# Variants of a minibinder against a bacterial peroxidase-related enzyme

The target is a bacterial peroxidase-related enzyme.

Target sequence: MTWIRTIPWDEAEGELRQAYDWQAASLGEPAEFTRLGSLYPPIVDERLRLYRTVEHCPSSLSPTERQLACYVTSLLNDTPHCGSGLRHKLLGLGLDPALLDAVEARPEEAATGDERLDAICGYAAVLTRSPGAVAEADLARLRSFGLDDLDLVDLNNLVAYYNYINRVANGLGLRTTLNPHEATHAVPPAP

Starting binder sequence: GRLTPDEAITDATRYAFFNVDGMAELLRQVAAEYGLSTDEALRRLREIMVERLARAIGDRERAERLVDRYMADLRPHVERAAREDEARARARR

Here is the predicted structure of the unmutated complex.
Amino acid sequence: MTWIRTIPWDEAEGELRQAYDWQAASLGEPAEFTRLGSLYPPIVDERLRLYRTVEHCPSSLSPTERQLACYVTSLLNDTPHCGSGLRHKLLGLGLDPALLDAVEARPEEAATGDERLDAICGYAAVLTRSPGAVAEADLARLRSFGLDDLDLVDLNNLVAYYNYINRVANGLGLRTTLNPHEATHAVPPAP
Amino acid sequence: GRLTPDEAITDATRYAFFNVDGMAELLRQVAAEYGLSTDEALRRLREIMVERLARAIGDRERAERLVDRYMADLRPHVERAAREDEARARARR
């Protein structure tokens, strides 16, 4: 239950309907977050396009590195909608639940046992909590773990994008936790 | 009980918000767990997505076109992941 009116999929027309159908082609339905922008359809389309662009950067960041950076971001911004979805993605990628619990307990000081991953999470934390305090030394640290300039641009865009959507969700009352694990185990009958 | 291959693939689609590298990795894991070839996993994924979207929008041809755009983005990532796994397996010998 969000704090503003949204347009359901079956009532969506024109540009909004096209954006909803587009996301549904991969996700199965328009996401709650996507529907949150429905009163202004161009923002829905532009956010989906930006998300796709951010997620198609051909950097060396692994899926785990990407999703954990976003998870740290969402935890620090106290965004249960995005955070719960990212936790499910990370579990789906094979991360240990105990590791995710430890990150959740101290997101600003993530200690995963992998120095590169820790540095990526640390950058996400500084950029989220204190964006004006980010210094050239922060990039030098990431470079020491093998990130080149394309990797740095990718990480920066990803964390910034999640800061943007965390604010959208929280600011309009999308606070529902996603539990794909439970929903996944209750998968509908085969088509 | 244990998920069927189609249920596991359906589960993976819930995590793919245009992240084709993430979806490719999840699909690879399911294929390995259930002994599916890359092509079989992709075929099952496509049909699951088409059936779901066709039911929702009432237009199977349009559903196929939209899903096939996504599949075209995804296939190279799945194929690259499979080649990398084979190369790593050979290097360990």
């Amino acid at each position: 239950m969000t704090w503003i009116r949204t347009i359901p999929w079956d009532e969506a027309e024109g540009e909004l309907r096209q954006a909803y159908d587009w996301q549904a082609a991969s996700l199965g339905e328009p996401a709650e977050f996507t529907r949150l922008g429905s009163l202004y359809p161009p923002i829905v389309d532009e956010r989906l396009r930006l998300y796709r662009t951010v997620e198609h950067c051909p950097s060396s960041l692994s899926p785990t590195e990407r999703q954990l950076a976003c998870y740290v971001t969402s935890l620090l911004n106290d965004t249960p909608h995005c955070g719960s979805g990212l936790r499910h993605k990370l579990l789906g990628l094979g991360l240990d639940p105990a590791l995710l619990d430890a990150v959740e307990a101290r997101p600003e000081e993530a200690a995963t046992g992998d120095e590169r991953l820790d540095a990526i999470c640390g950058y996400a934390a500084v950029l989220t909590r204190s964006p004006g305090a980010v210094a050239e030394a922060d990039l030098a640290r990431l470079r020491s773990f093998g990130l080149d300039d394309l990797d740095l641009v990718d990480l920066n865009n990803l964390v910034a994008y999640y800061n943007y959507i965390n604010r959208v969700a929280n600011g309009l009352g999308l606070r529902t936790t996603l539990n794909p694990h439970e929903a996944t185990h209750a998968v509908p009958p085969a088509p | 009980g244990r998920l069927t291959p189609d249920e596991a693939i359906t589960d993976a689609t819930r995590y793919a918000f245009f992240n084709v590298d993430g979806m490719a990795e999840l699909l690879r894991q399911v294929a390995a767990e259930y002994g599916l070839s890359t092509d079989e996993a992709l075929r099952r994924l496509r049909e699951i997505m088409v059936e779901r979207l066709a039911r929702a929008i009432g237009d199977r041809e349009r559903a196929e076109r939209l899903v096939d755009r996504y599949m075209a983005d995804l296939r190279p990532h799945v194929e690259r992941a499979a080649r990398e796994d084979e190369a790593r397996a050979r290097a360990r010998r």

All structures and shifts in binding described here are predictions, not measurements.

## Round 1: L66→M

Binder L66, in helix 4, rests against target D21. Swap in methionine and the design ends up a weaker predicted binder, so leucine stays. The variant cannot be placed reliably on the target, leaving no contacts to explain the loss.

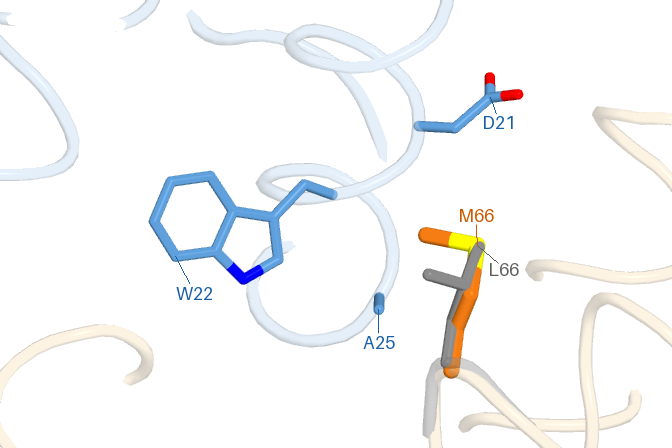
L66→M laid onto the earlier pose, with the old side chain gray, the new one orange and target D21, W22 and A25 blue. Here and below, any dashes link polar atoms that lie close in one sampled model; the text follows the consensus of the predictions, so the two can differ.

## Round 2: A81→L

Binder A81, further along helix 4, has no lasting contact with the target. As a variant of the starting design, A81→L is predicted to be a weaker binder and is dropped. Its binding arrangement is uncertain, and the cause remains open.

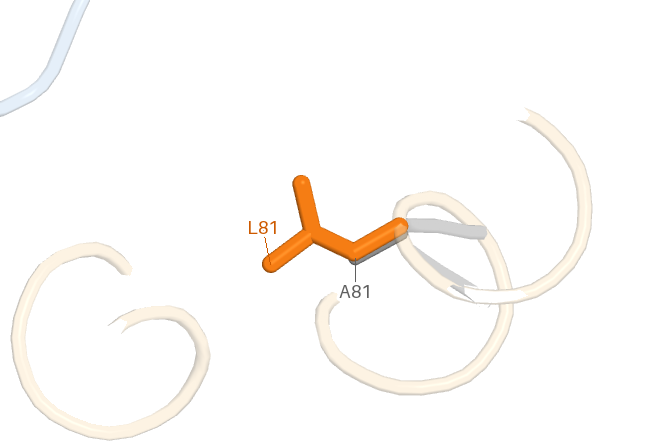
A81→L laid onto the earlier pose, with no target residue near enough to draw.

## Round 3: F17→Q

Binder F17, in the loop after helix 1, touches target L27 and K89 and makes a backbone hydrogen bond to Y51. The F17→Q variant should, by prediction, bind far more tightly than the start, and it becomes the best design so far. Q17 lies against target L27 and Y51, while binder F18 loses target Q23. A slimmer, polar side chain may fit this mix of polar and greasy neighbors better than a rigid ring.

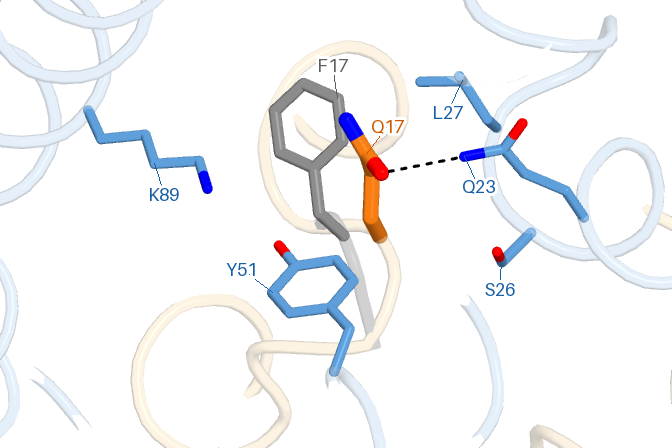
F17→Q among target Q23, S26, L27, Y51 and K89.

## Round 4: A16→V

Binder A16 ends helix 1 and makes no consistent target contact. In the model, the A16→V variant binds worse than the best design so far, and alanine stays. Valine reaches target K89, but its β-branched side chain suits a helix less well, which may outweigh that contact.

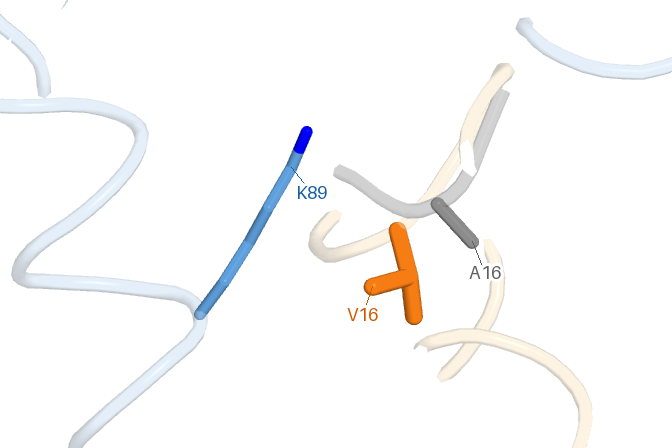
A16→V beside target K89.

## Round 5: Y15→Q

Binder Y15, in helix 1, lies against target H88, K89 and P180. Once Y15→Q is introduced, the predicted interaction weakens sharply, and the change is set aside. Glutamine hydrogen-bonds to the backbone of target H88 and touches G92, while binder Q17 loses target L27. New polar links to target Y51 and R66 form elsewhere, but apparently cannot replace the ring's broad packing surface.

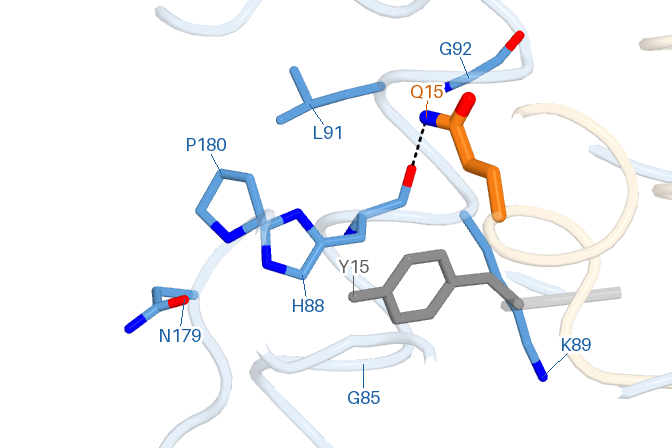
Y15→Q with nearby target residues, including H88, K89, G92 and P180.

## Round 6: L26→H

Binder L26, in helix 2, meets target G92. With L26→H in place, the binder is expected to hold the target much more loosely, so leucine remains. Histidine finds no stable partner, and the binder shifts: despite new contacts elsewhere, its Y15, F18 and N19 lose target H88, Y51 and E55, respectively. A nonpolar side chain here may help seat the wider interface.

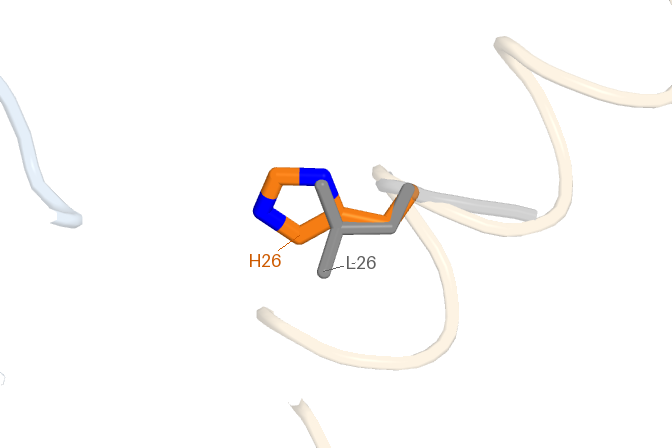
L26→H with the old binder laid onto the new pose and no target residue within drawing range.

## Round 7: D73→Q

Binder D73, in helix 4, forms a salt bridge with target R52 and touches H56. Swap in glutamine and the computed result is a far weaker binder, which is not kept. No dependable pose emerges, but removing the charge that pairs with the arginine is a plausible cause.

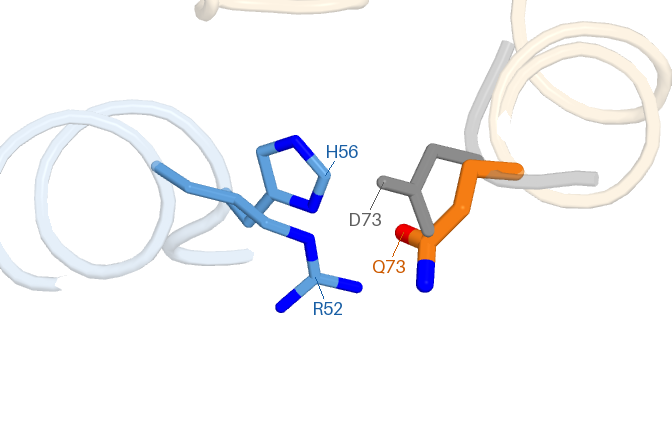
D73→Q laid onto the earlier pose beside target R52 and H56.

## Round 8: A16→R

Binder A16, at the end of helix 1, still lacks a regular target partner. As a variant of the best design so far, A16→R is a much weaker binder in the model and is discarded. Arginine reaches target L27, while binder Q17 loses that residue, and binder Y15 and N19 lose target H88 and E55. The long side chain seems to displace its neighbors.

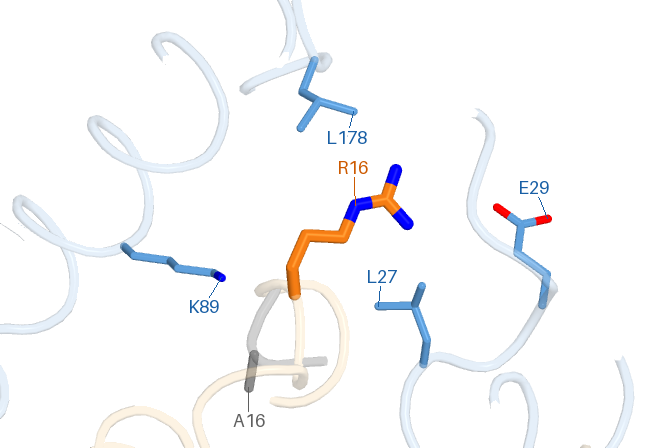
A16→R near target L27, E29, K89 and L178, with the old binder laid onto the new pose.

## Round 9: Y15→P

The ring of binder Y15 links helix 1 to target H88, K89 and P180. The Y15→P variant is expected to bind far less tightly than the best design so far, so tyrosine stays. Its placement is unresolved. Proline removes both the ring and a backbone hydrogen-bond donor, probably harming packing and helix alike.

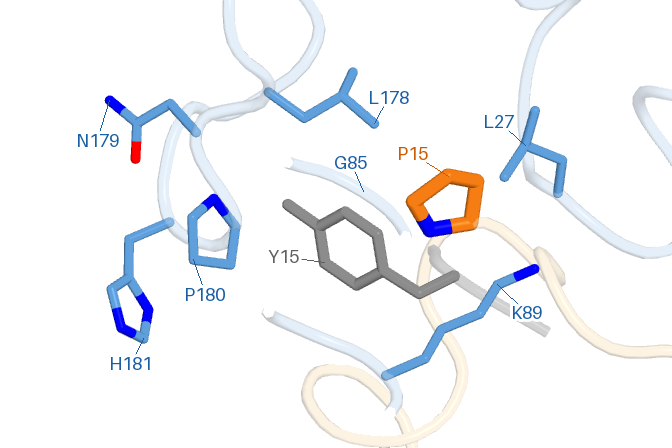
Y15→P laid onto the earlier pose, near target residues including K89, P180 and H181.

## Round 10: G22→V

Binder G22, in helix 2, only grazes target P63 and L93. The G22→V variant binds better, according to the prediction, and is carried forward with F17→Q. Valine nestles against target Q67, K89 and L93, and the pose shifts. Binder Y15 gains target G92, and binder Q17 gains target K89 and a hydrogen bond to the G85 backbone, while some contacts with target H56, G28 and A25 lapse. Valine likely fills space that glycine leaves empty.

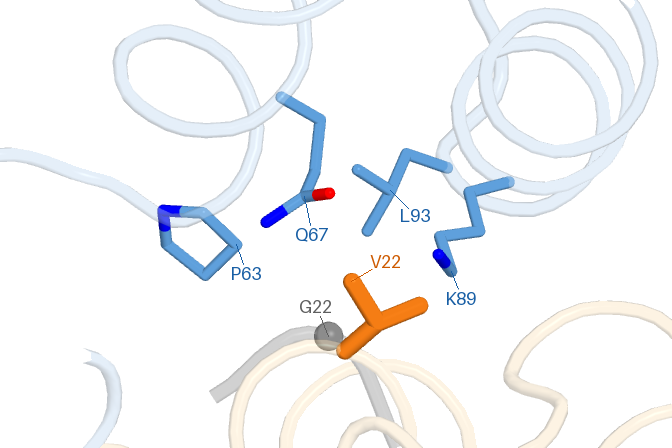
G22→V among target P63, Q67, K89 and L93.

## Round 11: D11→V

Binder D11, in helix 1, now hydrogen-bonds to target H181. Once D11→V is introduced, the modelled interaction weakens greatly, so aspartate is retained. Valine merely brushes target V187, and its side chain cannot hydrogen-bond, which probably accounts for the loss.

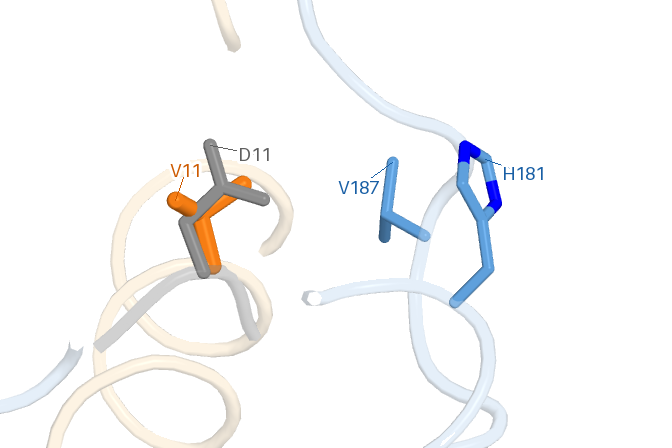
D11→V beside target H181 and V187.

## Round 12: Q17→V

Binder Q17 reaches from the loop to target L27, G85, K89 and P180, hydrogen-bonding to the G85 backbone. With Q17→V in place, the binder is predicted to bind much more loosely, and glutamine stays. Valine only skims target S26, L27 and Y51. It appears too short for the site and has no amide to offer.

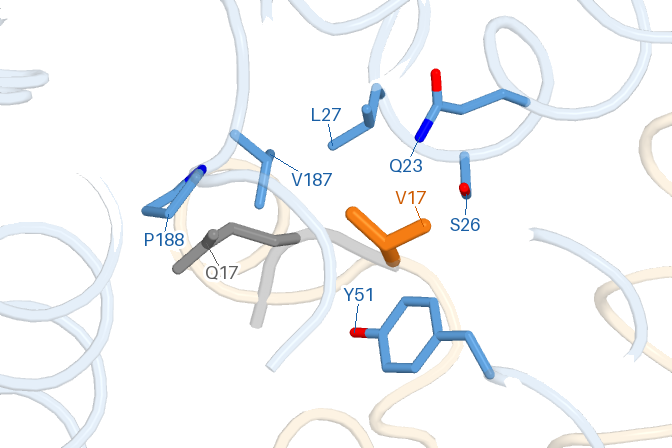
Q17→V near target residues including S26, L27 and Y51, with the old binder laid onto the new pose.

## Round 13: R69→Y

Binder R69, in helix 4, leans on target W22, close to the like charge of target R49. Swap in tyrosine and predicted binding ends up far weaker, so arginine remains. Tyrosine touches target W22 and R52, but binder F18 gains target L27 while losing W22, L48 and its backbone hydrogen bond to target R52. Unseating F18 seems to cost more than easing the repulsion saves.

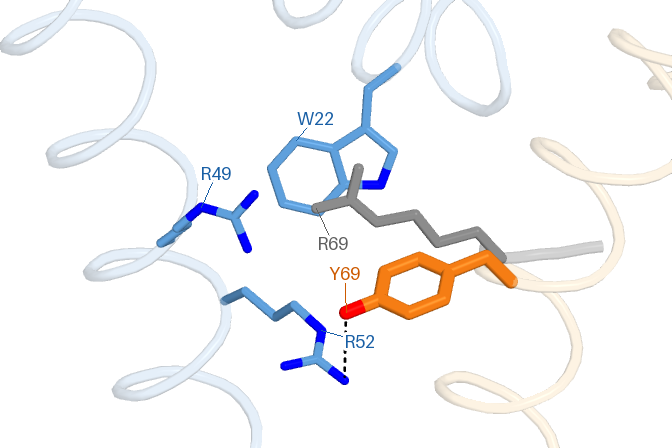
R69→Y beside target W22, R49 and R52.

## Round 14: D21→F

Binder D21, in helix 2, forms a salt bridge with target R66, touches P63 and makes a backbone hydrogen bond to E55. As a variant of the best design so far, D21→F is computed to be a weaker binder and is left out. The ring meets target E55, H56, P63 and R66, but the polar links vanish and binder F18 loses target W22 and R52. The added packing apparently does not compensate.

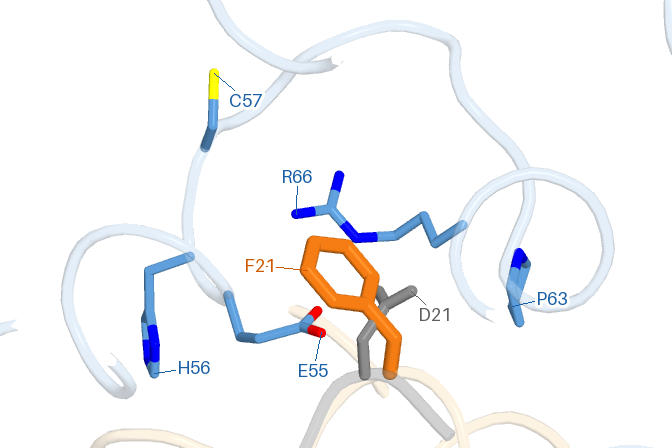
D21→F among target E55, H56, C57, P63 and R66.

## Round 15: Q17→F

This change restores the binder's starting loop residue, now alongside V22, replacing the glutamine that contacts target L27, G85, K89 and P180. The Q17→F variant should, by prediction, bind far less tightly than the best design so far, and is not kept. The ring touches target L27, G85, K89 and L178 without the G85 hydrogen bond, and binder F18, N19 and V20 lose some packing. Together with the valine result, this suggests that the site favors both reach and polarity.

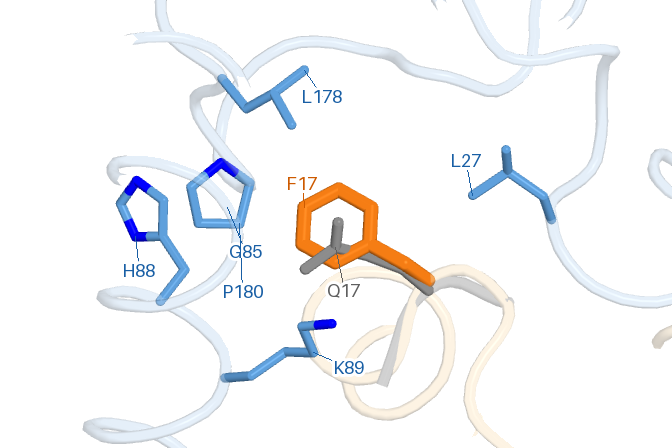
Q17→F among target L27, G85, H88, K89, L178 and P180.

## Round 16: A16→E

In the current pose, binder A16 lightly brushes target K89 from helix 1. The A16→E variant binds worse in the model, so alanine stays. Glutamate touches target S26 instead of pairing with the lysine, and binder Q17 loses its hydrogen bond to target G85. As with valine and arginine, extra bulk seems poorly tolerated beside the loop.

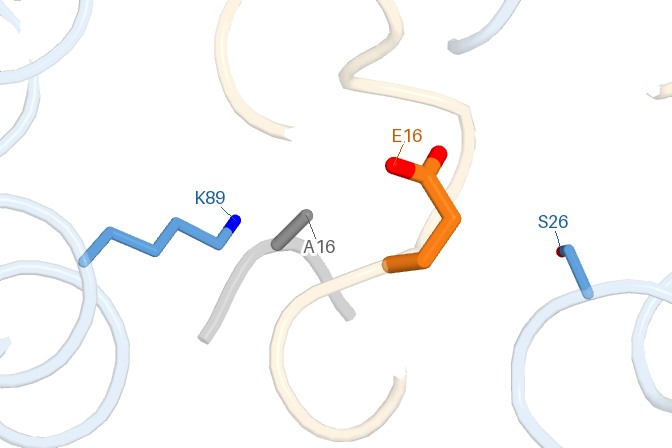
A16→E beside target S26 and K89.

## Round 17: R62→M

Binder R62, in helix 4, lies against target D21 and forms a salt bridge with it. Once R62→M is introduced, the predicted interaction persists at about the same strength, and the best design so far stands. Methionine makes no lasting target contact, suggesting that this salt bridge adds little overall.

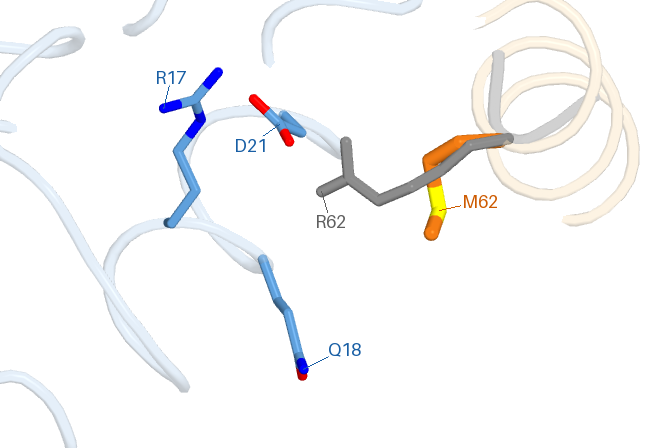
R62→M near target R17, Q18 and D21.

## The design with F17→Q and G22→V

The best design overall carries F17→Q and G22→V. It is predicted to bind far better than the start, and its interface is modelled with confidence.

Final binder sequence: GRLTPDEAITDATRYAQFNVDVMAELLRQVAAEYGLSTDEALRRLREIMVERLARAIGDRERAERLVDRYMADLRPHVERAAREDEARARARR

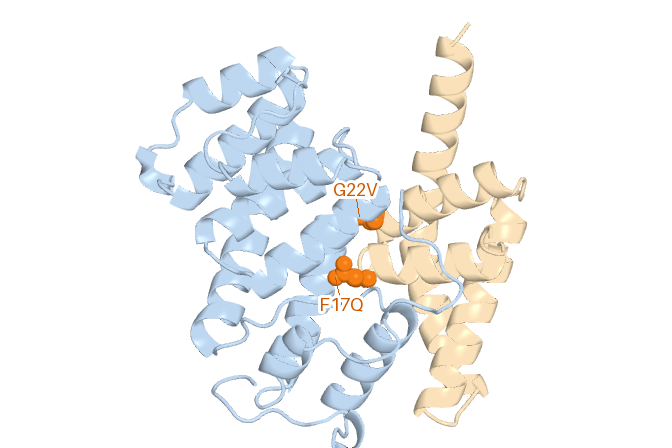
The final complex, with the target pale blue, the binder pale orange and the side chains from F17→Q and G22→V as orange spheres.

## What the predictions favor

The modelled interface centers on the binder's first loop and the helix ends flanking it. The predictions favor glutamine at 17, reaching the backbone of target G85, and a compact nonpolar valine at 22, against target Q67, K89 and L93. They also favor an aromatic ring at 15 and leucine at 26, near target L91 to L93, with a small alanine at 16. Binder F18 is never varied, but its loss of target W22 accompanies several weaker predictions, so that packing looks worth protecting.

Around this core, the predictions prefer binder aspartates at 11, 21 and 73, facing target H181, R66 and R52, respectively. Charge alone is an incomplete guide: binder R62 appears replaceable despite its salt bridge, and arginine outranks tyrosine at 69 despite a like charge nearby.

The predictions argue against bulk at 16, valine or phenylalanine at 17, histidine at 26, and removing the ring at 15 or those aspartates. They also favor leaving binder L66 and A81 alone, for reasons the contacts do not reveal. On this target, judge any new contact by whether the binder's loop stays seated.